Q: The target is a bacterial plasmid stabilization protein: MYKVFPHKKAVKYYESLDDKTARRINKAIDAISRNPLEGLHIKRLRGTHGGKYRYAVGDLRIVYRVNSEEKTVLIEAIGPRGDIYK

The starting nanobody, numbered sequentially along its chain, is: QVQLVESGGGVVQPGRSLRLSCAASGSDFKLLVMGWYRQAPGKQRELVASIDIGSGSTNYADSVKGRFTISRDNSKNTMYLQMNSLKPEDTAVYYCYASVLISKGKKNSLDFDYWGQGTQVTVSS

Predicted structure:
Amino acid sequence: MYKVFPHKKAVKYYESLDDKTARRINKAIDAISRNPLEGLHIKRLRGTHGGKYRYAVGDLRIVYRVNSEEKTVLIEAIGPRGDIYK
Amino acid sequence: QVQLVESGGGVVQPGRSLRLSCAASGSDFKLLVMGWYRQAPGKQRELVASIDIGSGSTNYADSVKGRFTISRDNSKNTMYLQMNSLKPEDTAVYYCYASVLISKGKKNSLDFDYWGQGTQVTVSS
């Protein structure tokens, strides 16, 4: 499993969620930690977000970077689809 | 959020001792595991020692068993690594590590991992 390190803004957003949504994010983070590079919810980002990945959770996105050699994931942001790429 | 701050690194001769400290601070968190990793130039970061906060169970890399001891101050979120009989091959940047539980209400929680900034240990004559 990958170690999962959070940016402070991702933690802050997580803490703002209702219980149902937080549970869905919990499952998503667990899935990312098991296989951060591939899956139905995972896409590699391009452009100004090159080198990052996103995991889709309904209308929310988890944006992260992966270091495969160290087996670490940095969660950079969690937020609505329309806002998270700004 | 959680911040880890290491201290106690330095330059020492072989056979001497150092004691590293790591203080965890922040709000609304619970420590699950604390530990020390090290990284020598050109090498991957490797586990040195860890302690499970709930059980007290410790784990050590084979290369440090019998020489290094991890411990914790029960009254504070501070962890120590006592490093005895230091060798040149112990030269590295030592990173504090923590696995931390962040709770959302009473029904949801999520594990996150944190690194400190590192402290240099150099063992040379």

A: All structures and outcomes here come from comparing computed predictions, and none is measured.

Q: If the binder carries D113H in CDR3, is it predicted to lose grip on the target?

A: No, its predicted grip tightens, and this becomes the parent sequence. Like the aspartate, His113 lies against the target strand at Lys3, Val4 and Phe5, pairing backbones with Val4. A further hydrogen bond to Val4 disappears, so the contacts do not explain the gain.

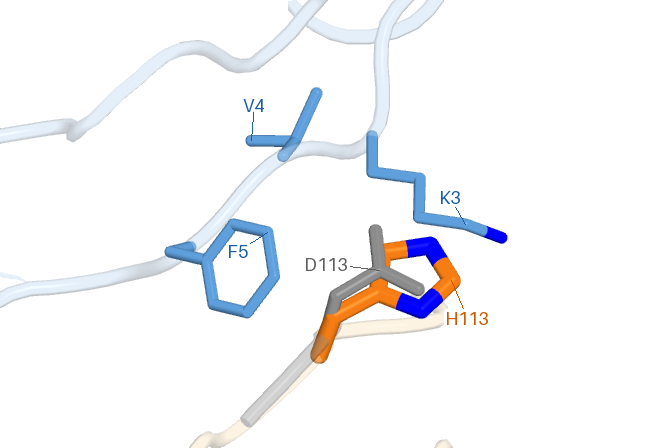
D113H beside target Lys3, Val4 and Phe5, with the old side chain gray, the new one orange and target residues blue. In every panel, a dashed line is a polar contact in that particular model; a bond that most other predictions lack is treated as absent in the text.

Q: Do S103E and G105N, both in CDR3, tend to improve or spoil predicted binding?

A: They seem to do neither, so the parent sequence stays. Position 103 has no steady contact either way. Asn105 adds a hydrogen bond to target Asp19, but binder Asp28 comes near the like-charged target Glu15, which may offset it.

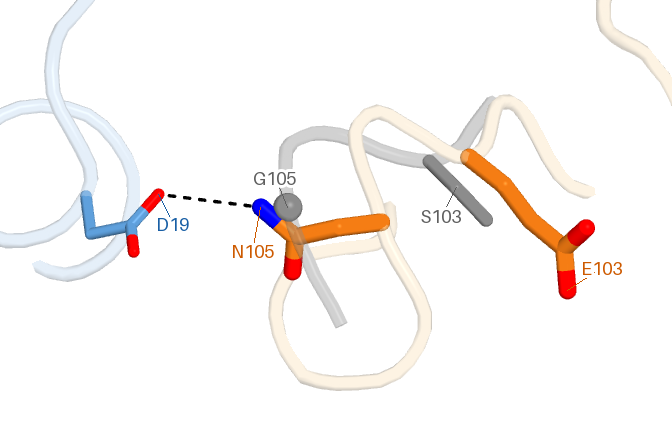
G105N and S103E, with target Asp19.

Q: Does L110I in CDR3 represent an improvement in predicted binding?

A: Yes, an improvement, and it is kept. Both residues rest on the target's helical Tyr14, Asn26 and Ile29. Isoleucine branches closer to the backbone and may fit this surface more snugly.

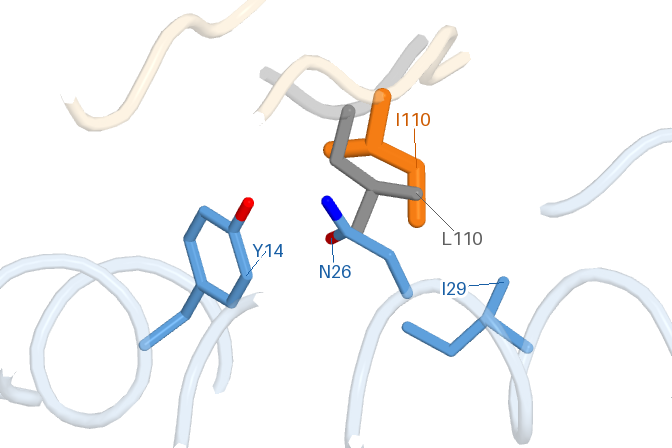
L110I with target Tyr14, Asn26 and Ile29.

Q: Rank G105N with N108I, also in CDR3, against the parent sequence: which is predicted to bind more strongly?

A: The variant appears stronger, and both mutations carry forward. Asn105 hydrogen-bonds to target Asp19, which glycine only grazed. Ile108 gives up a hydrogen bond to Asp19's backbone and extends its packing from Arg23 to Asp19 and Ala22. Binder Lys104 trades contacts with target Tyr14 and Glu15 for a salt bridge to Asp19. This trial alone cannot divide the credit.

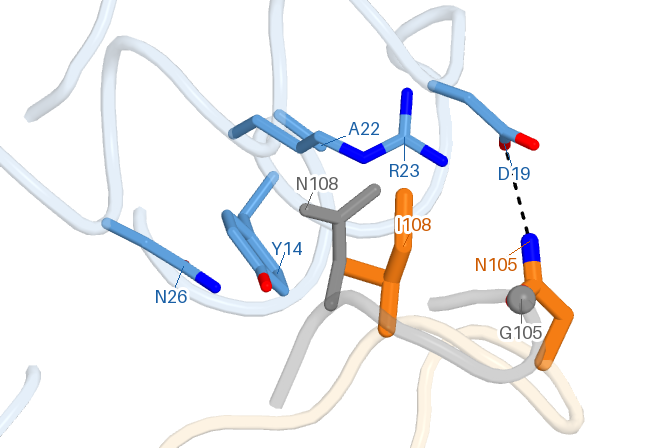
N108I and G105N near target Asp19, Ala22 and Arg23.

Q: With D28N in CDR1 plus L101E and K106E in CDR3, would the modelled grip loosen?

A: No, it tightens, and all three join the parent sequence. None of these positions touches the target steadily before or after, so contacts offer no explanation.

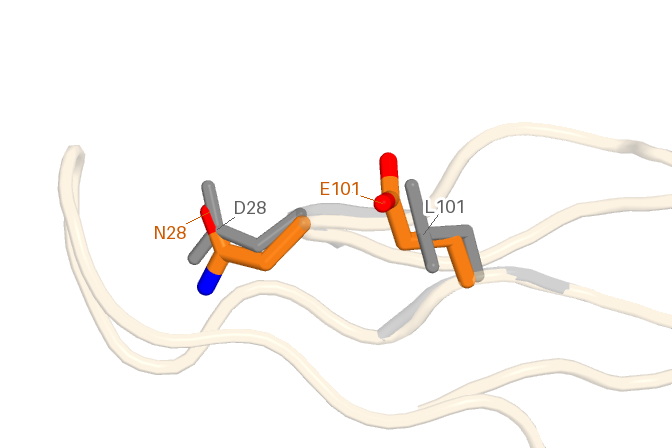
D28N and L101E, with no target residue close enough to draw.

Q: Does S109G with H113K, both in CDR3, help or harm predicted binding?

A: It harms it greatly, and the pair is dropped. Gly109 retains the backbone hydrogen bond to target Asn26, and Lys113 retains the strand contacts. Binder Lys104 shifts from target Glu15 to Asp18. Glycine may loosen the loop, or the new lysine may repel target Lys3, but neither cause is isolated.

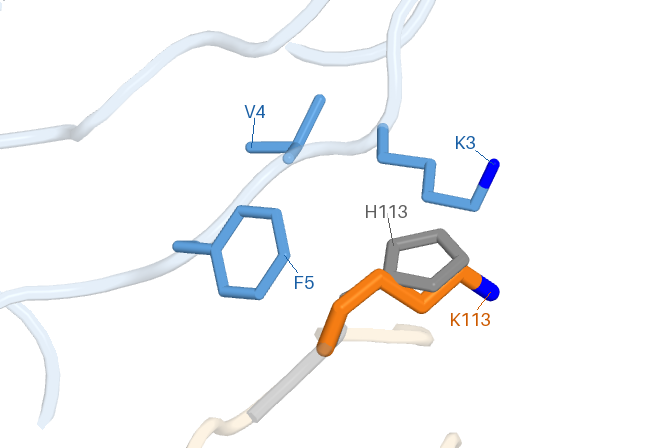
H113K beside target Lys3, Val4 and Phe5.

Q: Is N105I an improvement in expected binding?

A: No, a large regression, and it is discarded. The variant has no reliable predicted placement on the target. Isoleucine cannot supply the side-chain hydrogen bond Asn105 makes to target Asp19, which suggests that a polar partner suits this spot.

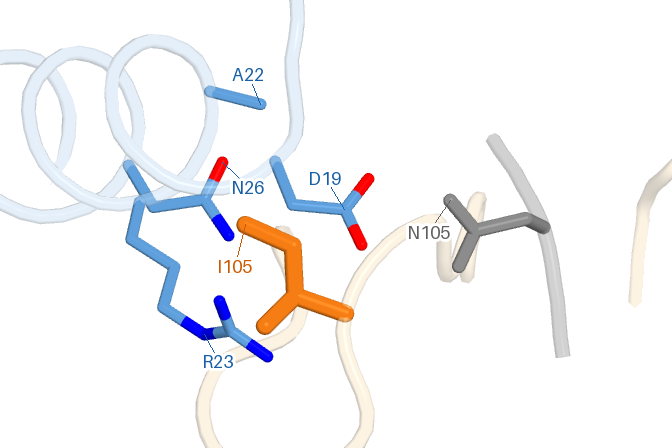
N105I laid onto the parent sequence's pose, near target Asp19, Ala22 and Arg23.

Q: Which is predicted to bind more strongly, I110L or the parent sequence?

A: The parent sequence, so Ile110 stays. Leucine meets the same target residues, Tyr14, Asn26 and Ile29. Isoleucine's advantage thus holds in a second background, pointing to side-chain shape.

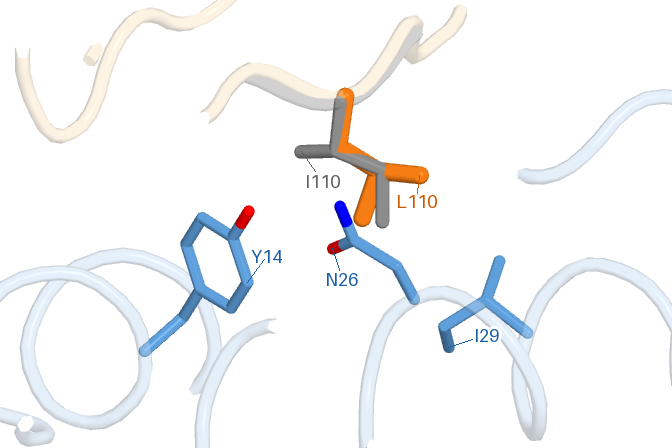
I110L with target Tyr14, Asn26 and Ile29.

Q: Would F112I in CDR3 weaken the predicted hold on the target?

A: Yes, sharply, so Phe112 stays. Its ring spans target Val4, Pro6, Val11 and Ile29, linking strand and helices. Isoleucine reaches only Val4 and Pro6, probably leaving this hydrophobic patch underfilled despite an added hydrogen bond from binder His113 to Val4's backbone.

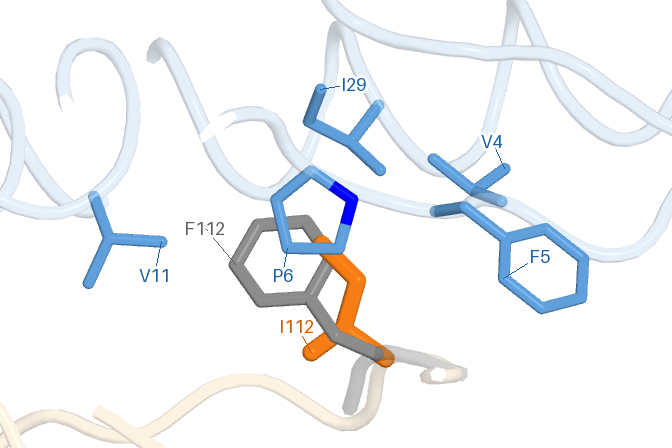
F112I among target Val4, Pro6, Val11 and Ile29.

Q: Do I110Y, H113Q and Y114T together in CDR3 improve or spoil modelled binding?

A: They spoil it badly and are set aside. Tyr110 gains a hydrogen bond to target Asp30 but leaves Tyr14. Gln113 keeps its backbone pairing but stops packing against Lys3 and Val4, while Thr114 loses Pro6 and only brushes Phe5. Binder Phe112 also loses target Val11. The widespread loss of packing is a likely cause, though no single mutation can be blamed.

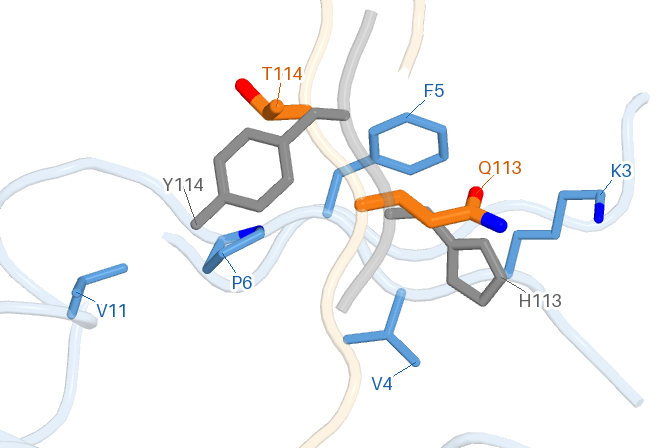
H113Q and Y114T along target Lys3, Val4, Phe5 and Pro6.

Q: Does combining K104R, S109V and Y114F in CDR3 improve predicted binding?

A: No, it is a regression, and the parent sequence stands. Arg104 keeps the salt bridge to target Asp19 and adds hydrogen bonds to the backbones of Tyr14 and Glu15, but no longer packs against Glu15 or Leu17. Val109 still bonds to Asn26 through its backbone. Phe114 picks up target Val11 as binder Phe112 loses it. These exchanges reveal no clear culprit.

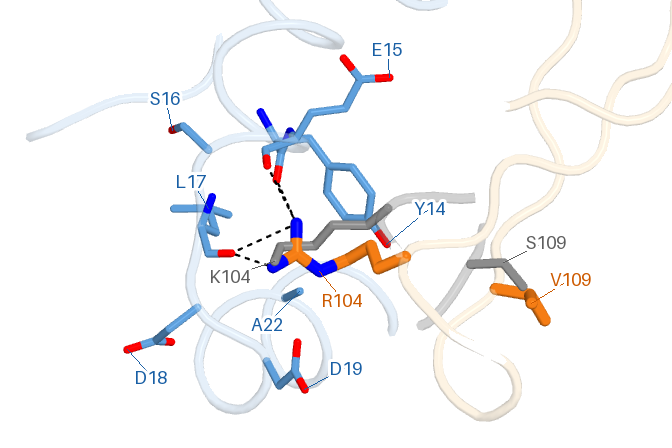
K104R and S109V, with target Tyr14, Glu15, Leu17 and Asp19.

Q: How does N105S with I108H and I110L rank against the parent sequence in predicted binding?

A: The parent sequence is far stronger and remains. Ser105 hardly reaches target Asp19, and binder Lys104 loses its salt bridge there. His108 hydrogen-bonds to Arg23 but no longer covers Asp19 or Ala22. Leu110 keeps its contacts, though it is already unfavorable alone. Weaker engagement of Asp19 plausibly adds to that cost.

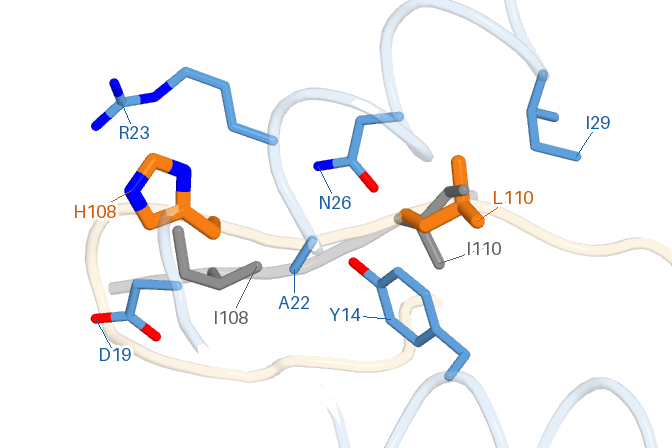
I108H and I110L near target Tyr14, Ala22, Arg23, Asn26 and Ile29.

Q: With I110H and F112Y, would the binder be expected to lose grip?

A: Yes, severely, and neither is kept. No trustworthy pose emerges, so the new contacts are unknown. Both mutations add polar groups where the parent sequence packs against hydrophobic target residues, including Ile29. Burying those groups may be costly.

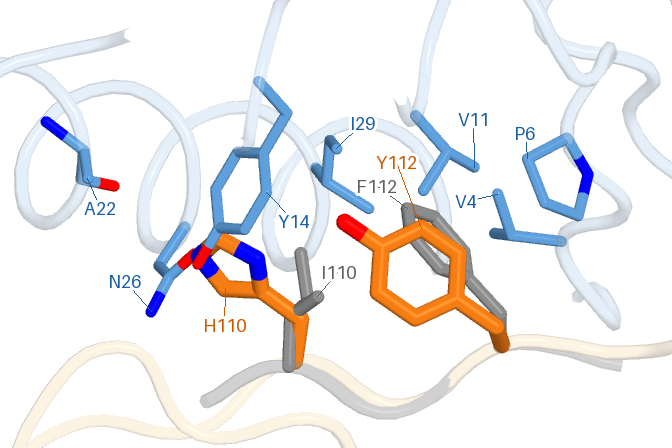
I110H and F112Y laid onto the parent sequence's pose, near target Val4, Val11, Tyr14 and Ile29.

Q: Does I108L tend to raise or lower predicted binding?

A: It seems to do neither, so Ile108 stays. Leucine covers the same target residues, Asp19, Ala22 and Arg23, suggesting that either aliphatic shape fits. A salt bridge appears between binder framework Arg45 and target Glu70, without evident net benefit.

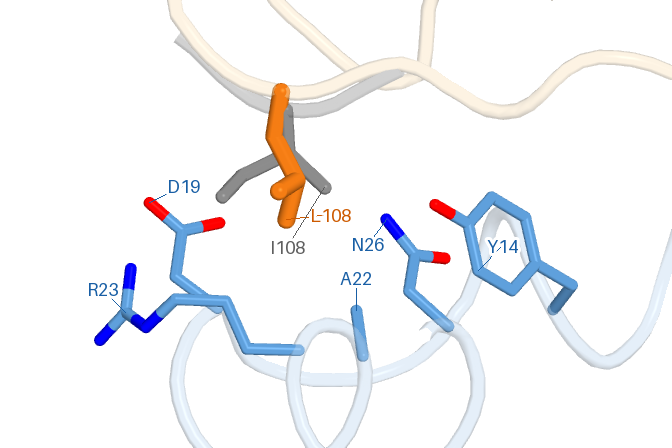
I108L against target Asp19, Ala22 and Arg23.

Q: Does I108Y represent a gain in computed binding?

A: No, a large loss, and it is rejected. Tyrosine keeps target Asp19 and Arg23 and adds a hydrogen bond to Arg23, but loses Ala22. Binder Lys104 also stops packing against target Glu15. The ring may be too bulky to settle onto the helix.

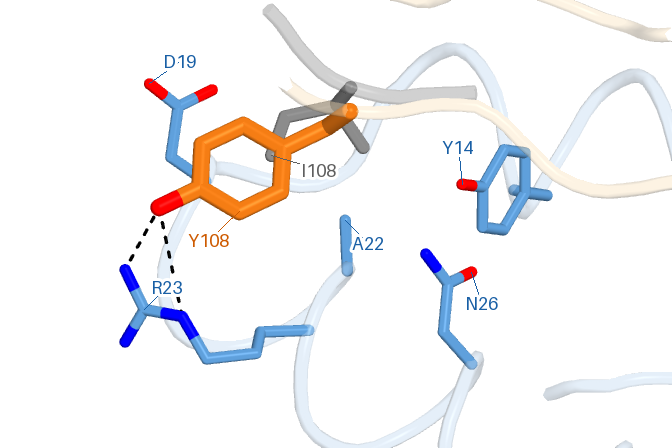
I108Y near target Asp19, Ala22 and Arg23.

Q: Set K104Y with Y114Q against the parent sequence: which is predicted to bind more strongly?

A: The parent sequence, by far, and it is retained. The variant finds no dependable pose. Tyrosine cannot reproduce Lys104's salt bridge to target Asp19, and glutamine lacks the ring that Tyr114 rests on target Pro6. Either loss could contribute.

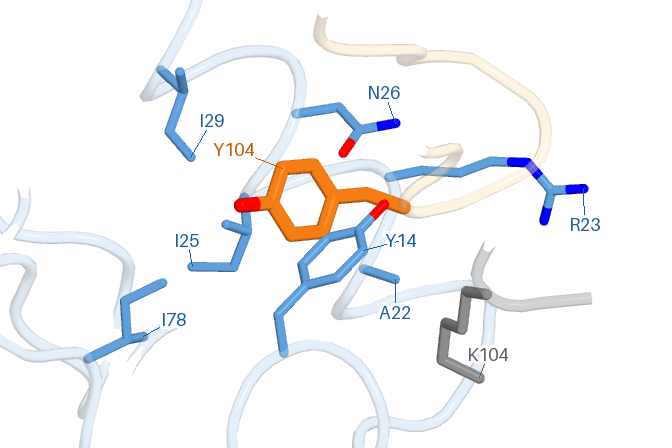
K104Y laid onto the parent sequence's pose, near target Tyr14, Ala22 and Arg23.

Q: Would I108N loosen the predicted grip?

A: Yes, greatly, so Ile108 remains. Asparagine touches only target Ala22, giving up Asp19 and Arg23. Binder Lys104 loses its salt bridge to Asp19, and binder Phe112 loses target Ile29. This reversal isolates position 108 and suggests that aliphatic packing there steadies the surrounding loop.

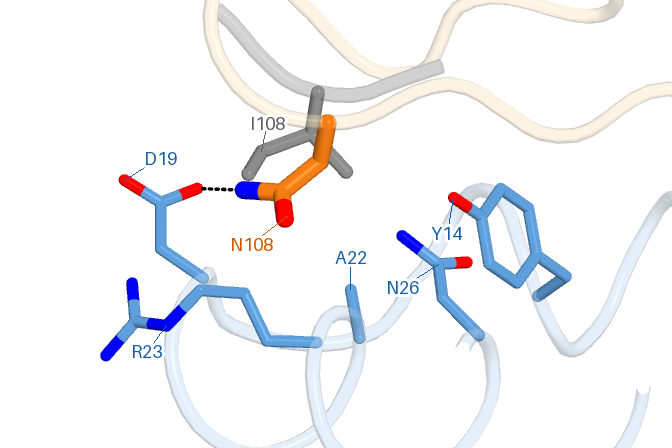
I108N near target Asp19, Ala22 and Arg23.

Q: Which design is best overall?

A: The one carrying D28N, L101E, G105N, K106E, N108I, L110I and D113H. It is predicted to bind far better than the starting nanobody, with a confidently modelled interface.

Its sequence is: QVQLVESGGGVVQPGRSLRLSCAASGSNFKLLVMGWYRQAPGKQRELVASIDIGSGSTNYADSVKGRFTISRDNSKNTMYLQMNSLKPEDTAVYYCYASVEISKNEKISIDFHYWGQGTQVTVSS

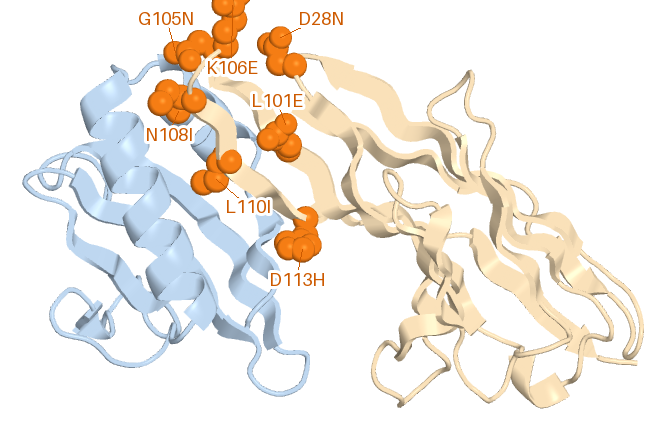
The final complex, with the target pale blue, the binder pale orange and side chains that differ from the start as orange spheres.

Q: What does this target want from a binder?

A: The predictions favor a CDR3 that spans the target's strand and helices. Binder position 112 prefers phenylalanine, which reaches target Val4, Pro6, Val11 and Ile29. Position 110 prefers isoleucine over leucine against Tyr14, Asn26 and Ile29. Position 108 accepts either over Asp19, Ala22 and Arg23.

Around that core, the favored design meets target Asp19 with binder Lys104's positive charge and Asn105's hydrogen bond. Histidine beats aspartate at 113, where the backbone pairs with target Val4. Binder Ser109 bonds to target Asn26 and Tyr114 covers Pro6, though these two and Lys104 are changed only in combinations.

The predictions argue against isoleucine at 105 or 112, against asparagine or tyrosine at 108 and, less certainly, against polar rings at 110 and 112. Above all, they discourage trading close packing for an extra hydrogen bond.